The target is an Arm DNA-binding domain-containing protein from Moraxella, possibly one domain of a longer chain. Its site spans a loop, a strand and a helix.

Target sequence: MIEVKTDKQIIALKADQKEYHAKVHGKPRLSIRVRATKKGETKEWVYRYTKNGHTHKEFLGNYPTVSMAMAFDKWQELNELISKDIDPKTHYAKQAKEKERQKKINSALSVWRGQKHSRGAKKTR

The binder is a 115-residue nanobody, numbered sequentially rather than by an antibody scheme.

Starting binder: QVQLVESGGALVQPGGSLRLSCAASGFSISDGILRWYRQAPGKEREWVAGMDGFNGSTSYEDSVKGRFTISRDDARNTVYLQMNSLKPEDTAVYYCNVDAFGDYWGQGTQVTVSS

A model of the two together, with the target as the first chain:
Amino acid sequence: MIEVKTDKQIIALKADQKEYHAKVHGKPRLSIRVRATKKGETKEWVYRYTKNGHTHKEFLGNYPTVSMAMAFDKWQELNELISKDIDPKTHYAKQAKEKERQKKINSALSVWRGQKHSRGAKKTR
Amino acid sequence: QVQLVESGGALVQPGGSLRLSCAASGFSISDGILRWYRQAPGKEREWVAGMDGFNGSTSYEDSVKGRFTISRDDARNTVYLQMNSLKPEDTAVYYCNVDAFGDYWGQGTQVTVSS
């Protein structure tokens, strides 16, 4: 199996007739999936884990948009979840719901603050 | 040949202690996610303790916190579970699991806590 350690090695990976995975040196469970596409190729970070005897994959985004440093941070976070027997899919779904709720709250607060500042500016000198 | 072998399971009285061992061969545990599970009769297998092999960070199921300690010996390529203040509800077959470049399971070791 192909193994990569540096950005130069990742950049050198080329699409093949079939998709393939390259292991990431020193980062167990982390790989790059290389696939041919209509417009070229994609190189996607993949974290593999096992739960209840079944293999699962968590896709972490495309290289180079997700850099090696970003992928390694995500890898460490996933290691912590897996060590606690926490399902990453459930965990990230809960986080996404909470972020959406917070965006709605923050947007409402921004509108309220804008209205308050407008009215306050006219009230006294 | 990749293998995990648990040992150390025994019959003990409530309040007793045991240390379980899980010896790995054919791969390095320092690359893995190290976990202990247990399965009581008629129940589903449940997670007990985990350790991130990369940075040594540990975590525990609530009912065993303060009583159980997961550890490792990199030189012996062995994972341990120290179990103190054992209770009848700790009675189970205990399984060692390592997720590294593959998912590896031991055959299990029986722990029985009974007066």

All structures and binding outcomes here are computed predictions, with no measurements behind them. Each design changes binder residues in the template, the best binder so far.

The first design changes Asp103 to Pro in CDR3, where the aspartate rests against target Thr50. The predicted stability of the complex is essentially unchanged, and the template stays. Proline keeps the contact, and binder Arg35 and Asp99 gain hydrogen bonds to target Thr50, suggesting that the charge at 103 is dispensable here.

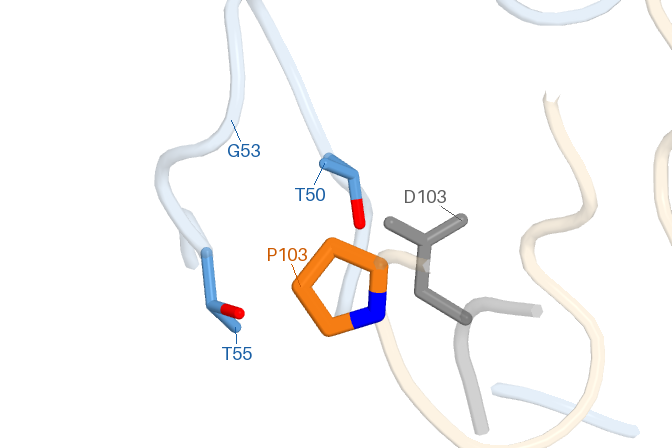
Asp103 to Pro near target Thr50, Gly53 and Thr55, with the old side chain gray, the new one orange and target residues blue. These views use one predicted model apiece and draw its polar contacts as dashes; the discussion ignores those that don't recur across predictions.

Phe101 in CDR3, which lies against target Pro28, is changed to Thr. The resulting binder is predicted to grip more firmly and becomes the template. Threonine only grazes target Pro28 and Arg48. A small polar residue may suit this spot better than a bulky ring, but the contacts do not explain the gain.

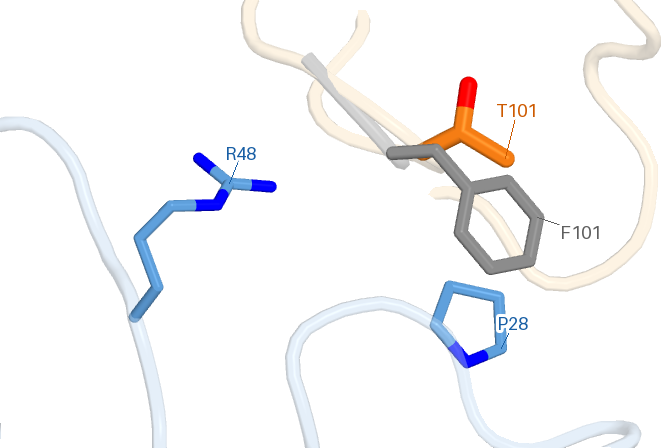
Phe101 to Thr, with target Pro28 and Arg48.

The next design combines Phe54 to Tyr in CDR2 with Ala100 to Arg in CDR3. Phe54 touches target Trp75 and Gln76, and Ala100 makes a backbone hydrogen bond to target Arg48. Incorporating both is not expected to alter affinity appreciably, and neither is kept. Tyr54 retains only Trp75, while Arg100 trades the hydrogen bond for contact with target Pro28.

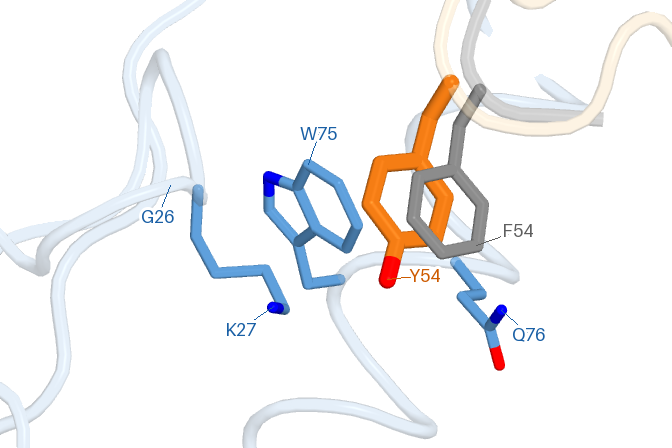
Phe54 to Tyr, with target Gly26, Lys27, Trp75 and Gln76.

Asp99 to Ile alters a CDR3 residue that forms a salt bridge with target Arg48 and meets target Arg29 through packing and a backbone hydrogen bond. The change stabilizes the modelled complex and is carried forward. Isoleucine lightly contacts target Arg29, Tyr49, Thr50 and Ile82. Binder Ala100 loses its hydrogen bond, but Trp47 gains packing on target Ser83 and Asp103 bonds to the backbone of target Asn52. Desolvating the aspartate may have cost more than its salt bridge returned.

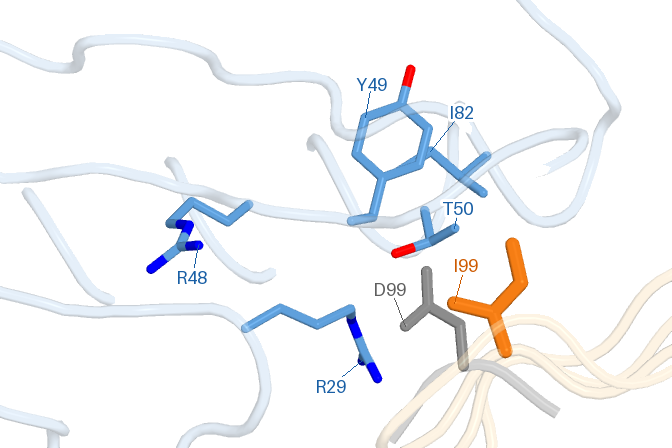
Asp99 to Ile, with target Arg29, Arg48, Tyr49, Thr50 and Ile82.

Phe54, lying against target Trp75, is now changed to Tyr alone. This binder is predicted to hold about as firmly as the template, which is retained. Either ring packs on the tryptophan, so the hydroxyl seems to add little by itself.

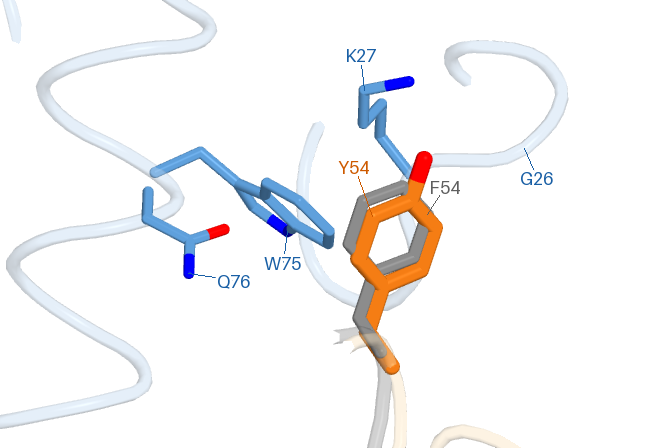
Phe54 to Tyr, with target Gly26, Lys27, Trp75 and Gln76.

Ile33 to Thr alters a CDR1 residue nestled among target Arg29, Asn79, Ile82 and Ser83. Predicted affinity falls sharply, and the change is dropped. Threonine reaches only Ile82 and Ser83, and binder Asp31 loses its hold on target Pro28 and Arg29. The shorter, more polar side chain probably underfills the space between the target's loop and helix.

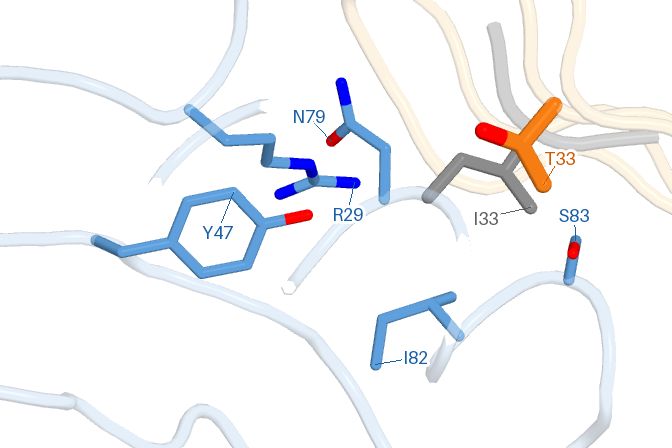
Ile33 to Thr, with target Arg29, Tyr47, Asn79, Ile82 and Ser83.

Two CDR2 changes follow, Phe54 to Tyr and Ser59 to Tyr, where the old residues touch target Trp75 and Lys84 respectively. The pair stabilizes the computed complex, and both enter the template. Tyr54 keeps Trp75 and adds a hydrogen bond to target Lys27, while Tyr59 spreads across target Glu80, Ser83 and Lys84. Since Tyr54 alone was neutral, wider coverage of the helix by Tyr59 is the likelier cause, though the two may cooperate.

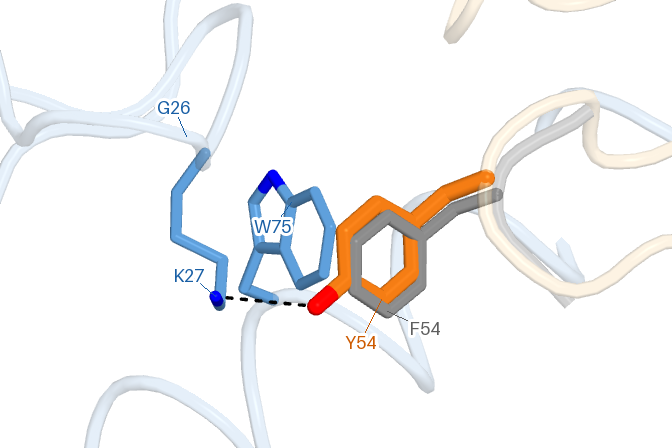
Phe54 to Tyr, with target Gly26, Lys27 and Trp75.

Arg35 to Ile in CDR1 is paired with Asp52 to Tyr in CDR2. Arg35 bonds to the backbone of target Ile82, packs on Ser83 and forms a salt bridge with Asp85, while Asp52 touches target Asn79. The predicted grip is much weaker, so the template stands. Tyr52 keeps Asn79, but Ile35 merely brushes target Lys51 and Ile82, and Tyr54 loses its hydrogen bond. Losing the arginine's polar contacts is a plausible cause, although this design cannot separate the two changes.

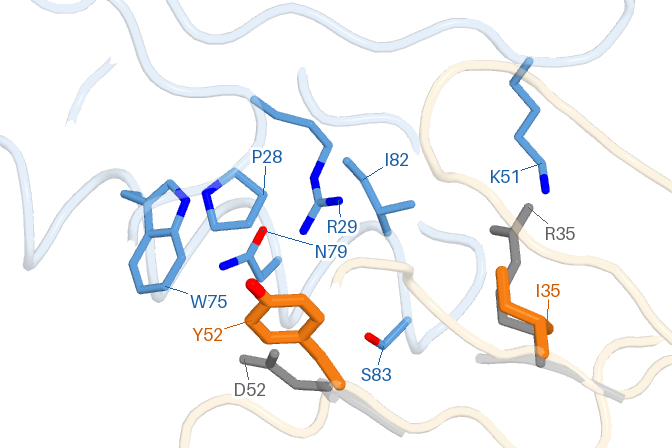
Asp52 to Tyr and Arg35 to Ile, with target Arg29, Lys51, Asn79, Ile82 and Ser83.

Met51 in CDR2, in marginal contact with target Ser83, is changed to Pro. This is expected to reduce affinity greatly and is not kept. The marginal contact persists, but binder Arg35 comes close to the like-charged target Lys51, and Asp31 leaves target Pro28. Proline may distort the backbone that positions neighbouring residues.

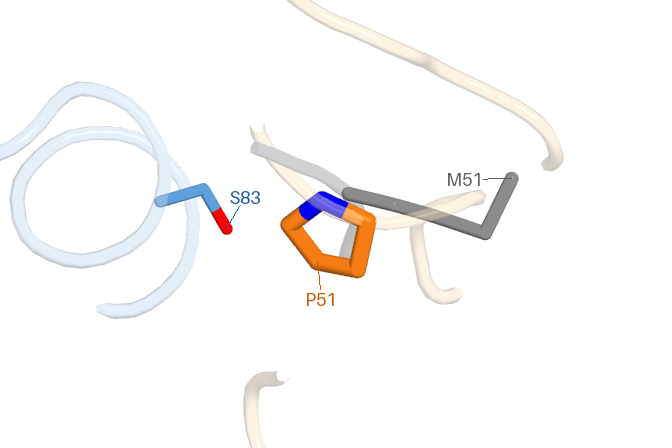
Met51 to Pro, with target Ser83.

Ile33 to Thr is applied to the present template, where the isoleucine contacts target Arg29, Ile82 and Ser83. The modelled complex is strongly destabilized, and Ile33 stays. Contact with Arg29 and the backbone hydrogen bond from binder Asp31 are lost again, consistent with threonine being too short.

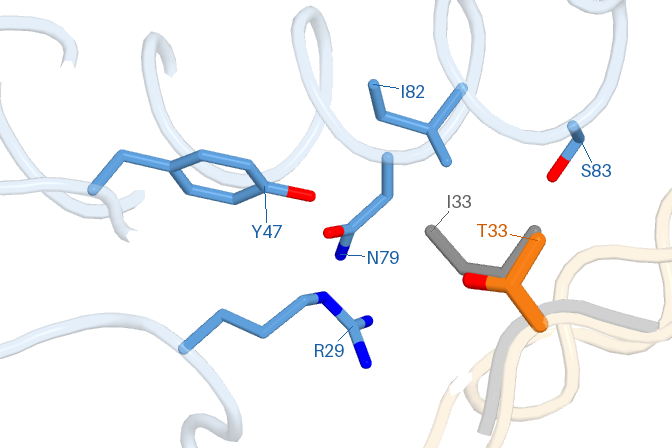
Ile33 to Thr, with target Arg29, Tyr47, Asn79, Ile82 and Ser83.

Arg35 to Tyr and Tyr59 to Phe together alter the residues that hold target Ile82, Ser83 and Asp85, and target Glu80, Ser83 and Lys84, respectively. This binder is predicted to grip far less firmly and is set aside. The pose shifts, and neither new ring keeps a steady contact. Tyrosine cannot replace the salt bridge, but the missing hydroxyl at 59 may also contribute.

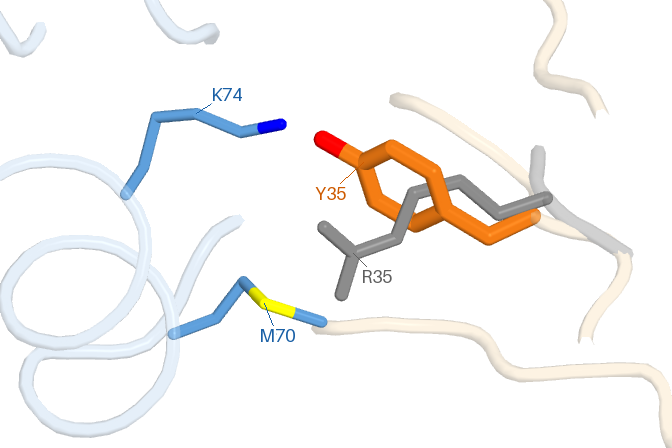
Arg35 to Tyr, with the old binder laid onto the new pose and target Met70 and Lys74 drawn.

Ile33 to Phe is combined with Tyr59 to Pro. The isoleucine sits against target Arg29, Ile82 and Ser83, and the tyrosine covers target Glu80, Ser83 and Lys84. Expected affinity drops steeply, and both are rejected. No reliable pose emerges, so crowding at 33 and a strained backbone at 59 remain only possibilities.

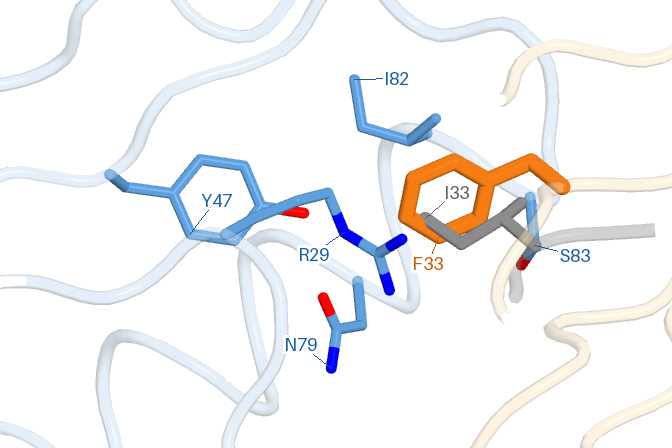
Ile33 to Phe, with target Arg29, Tyr47, Asn79, Ile82 and Ser83.

Arg35 to Ala, made alone, shortens the side chain that engages target Ile82, Ser83 and Asp85. It greatly destabilizes the predicted complex and is discarded. The binder cannot be placed with confidence. This isolates the arginine, whose reach and positive charge appear to anchor the binder at the end of the helix.

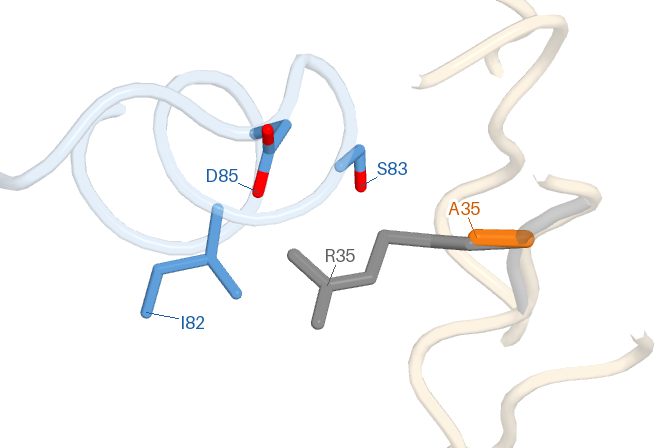
Arg35 to Ala, with the variant laid onto the earlier pose beside target Ile82, Ser83 and Asp85.

Tyr59 to Ser and Ile99 to Asp restore two starting residues. Tyr59 covers target Glu80, Ser83 and Lys84, and Ile99 skims target Arg29, Tyr49, Thr50 and Ile82. The binder is predicted to hold less firmly, and the template is unchanged. Ser59 reaches only Lys84, and Asp99 regains its contacts with Arg29 but not its salt bridge. The loss agrees with the earlier gains at these positions, without showing which matters more.

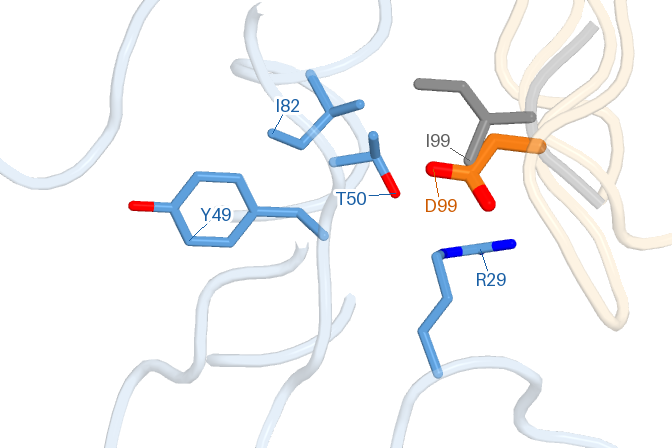
Ile99 to Asp, with target Arg29, Tyr49, Thr50 and Ile82.

Ile33, packed against target Arg29, Ile82 and Ser83, is changed to Arg. Computed affinity is much lower, and the change is not adopted. Arg33 hydrogen-bonds to target Tyr47 and Asn79, and binder Asp52 gains a salt bridge to target Arg29. However, Arg33 loses Ser83 and puts its own positive charge beside Arg29, which probably outweighs the added bonds.

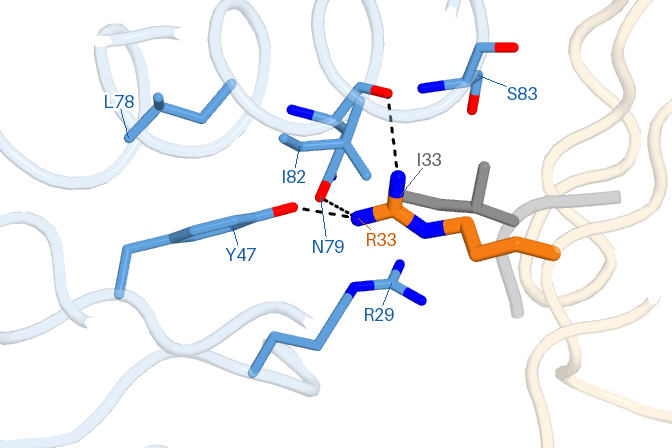
Ile33 to Arg, with target Arg29, Tyr47, Asn79, Ile82 and Ser83.

Ile29 to Leu in CDR1 accompanies Ala100 to Ile in CDR3, and neither old residue has a steady contact with the target. The pair stabilizes the modelled complex and joins the template. Leu29 remains off the interface. Ile100 and Ile99 now make backbone hydrogen bonds to target Arg29, Thr101 pairs backbone to backbone with target Thr50, and Arg35 gains packing on target Ile82. CDR3 appears better seated, though neither change can be credited alone.

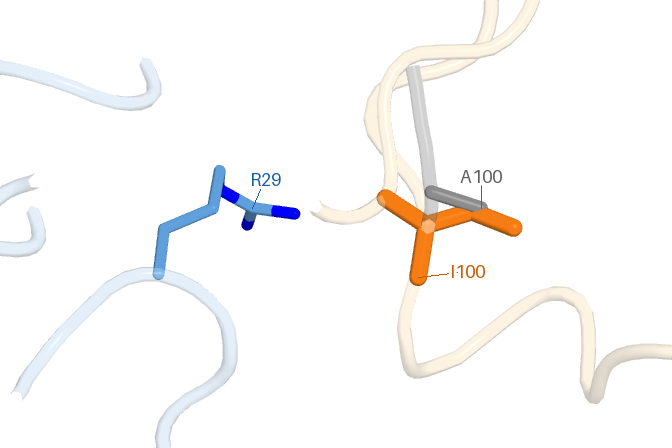
Ala100 to Ile, with target Arg29.

Ile33 to Arg is made in this template, where the isoleucine touches target Arg29, Asn79, Ile82 and Ser83. The predicted grip is far weaker, and Ile33 is retained. Arg33 bonds to target Tyr47 but again sits beside Arg29, and binder Asp31 loses both its contacts. Repulsion and poor fit remain the likely reasons.

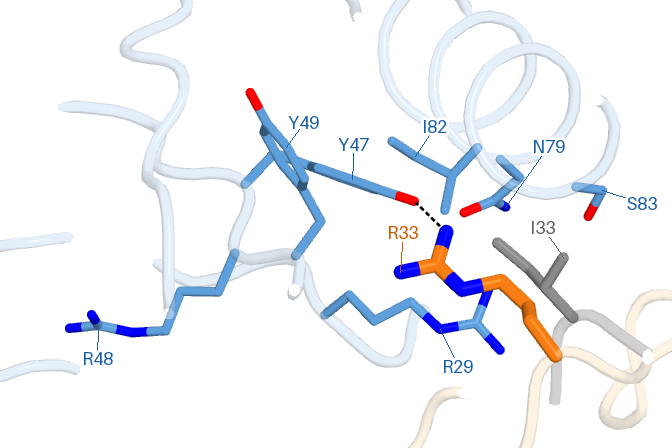
Ile33 to Arg, with target Arg29, Tyr47, Asn79, Ile82 and Ser83.

Gly50 to Tyr in CDR2 is combined with Asp103 to Asn. The glycine just meets target Ser83, and the aspartate rests on target Thr50 and Lys51. Incorporating both is expected to cut affinity severely, and neither is kept. No dependable pose results. Because position 103 earlier tolerated proline, a ring crowding the helix at 50 is the likelier, though unproven, cause.

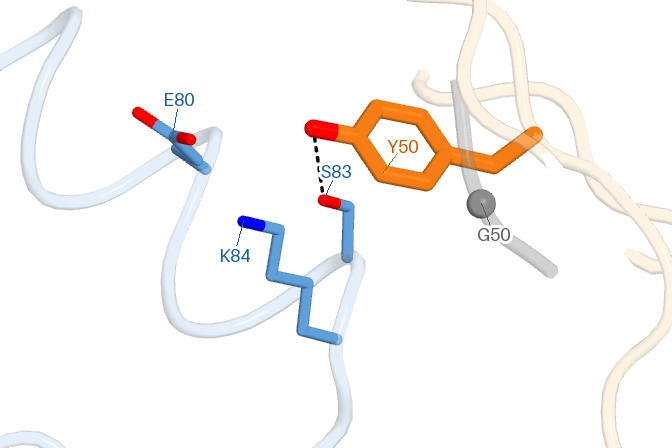
Gly50 to Tyr, with target Glu80, Ser83 and Lys84.

The best design overall carries Ile29 to Leu, Phe54 to Tyr, Ser59 to Tyr, Asp99 to Ile, Ala100 to Ile and Phe101 to Thr. It is predicted to bind far better than the starting binder, with a confidently modelled interface.

Final binder: QVQLVESGGALVQPGGSLRLSCAASGFSLSDGILRWYRQAPGKEREWVAGMDGYNGSTYYEDSVKGRFTISRDDARNTVYLQMNSLKPEDTAVYYCNVIITGDYWGQGTQVTVSS

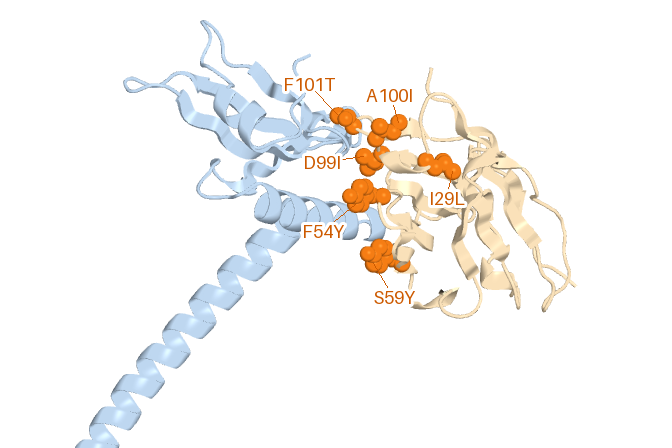
The whole final complex, with the target pale blue, the binder pale orange and side chains that differ from the start as orange spheres.

Against this target, the predictions favor a medium-sized hydrophobic residue at binder position 33, where isoleucine fits between target Arg29 and the helix, and arginine at 35 to engage target Ile82 and Asp85. Framework Tyr37 and Trp47, never varied, also contact target Asp85. The predictions favor tyrosine at 59 across target Glu80, Ser83 and Lys84, and accept either aromatic tried at 54 against target Trp75. In CDR3 they favor uncharged Ile99, Ile100 and Thr101, whose backbones bond to target Arg29 and Thr50. They argue against a small polar or positively charged residue at 33, replacement of Arg35, proline at 51 and, less certainly, bulk at 50.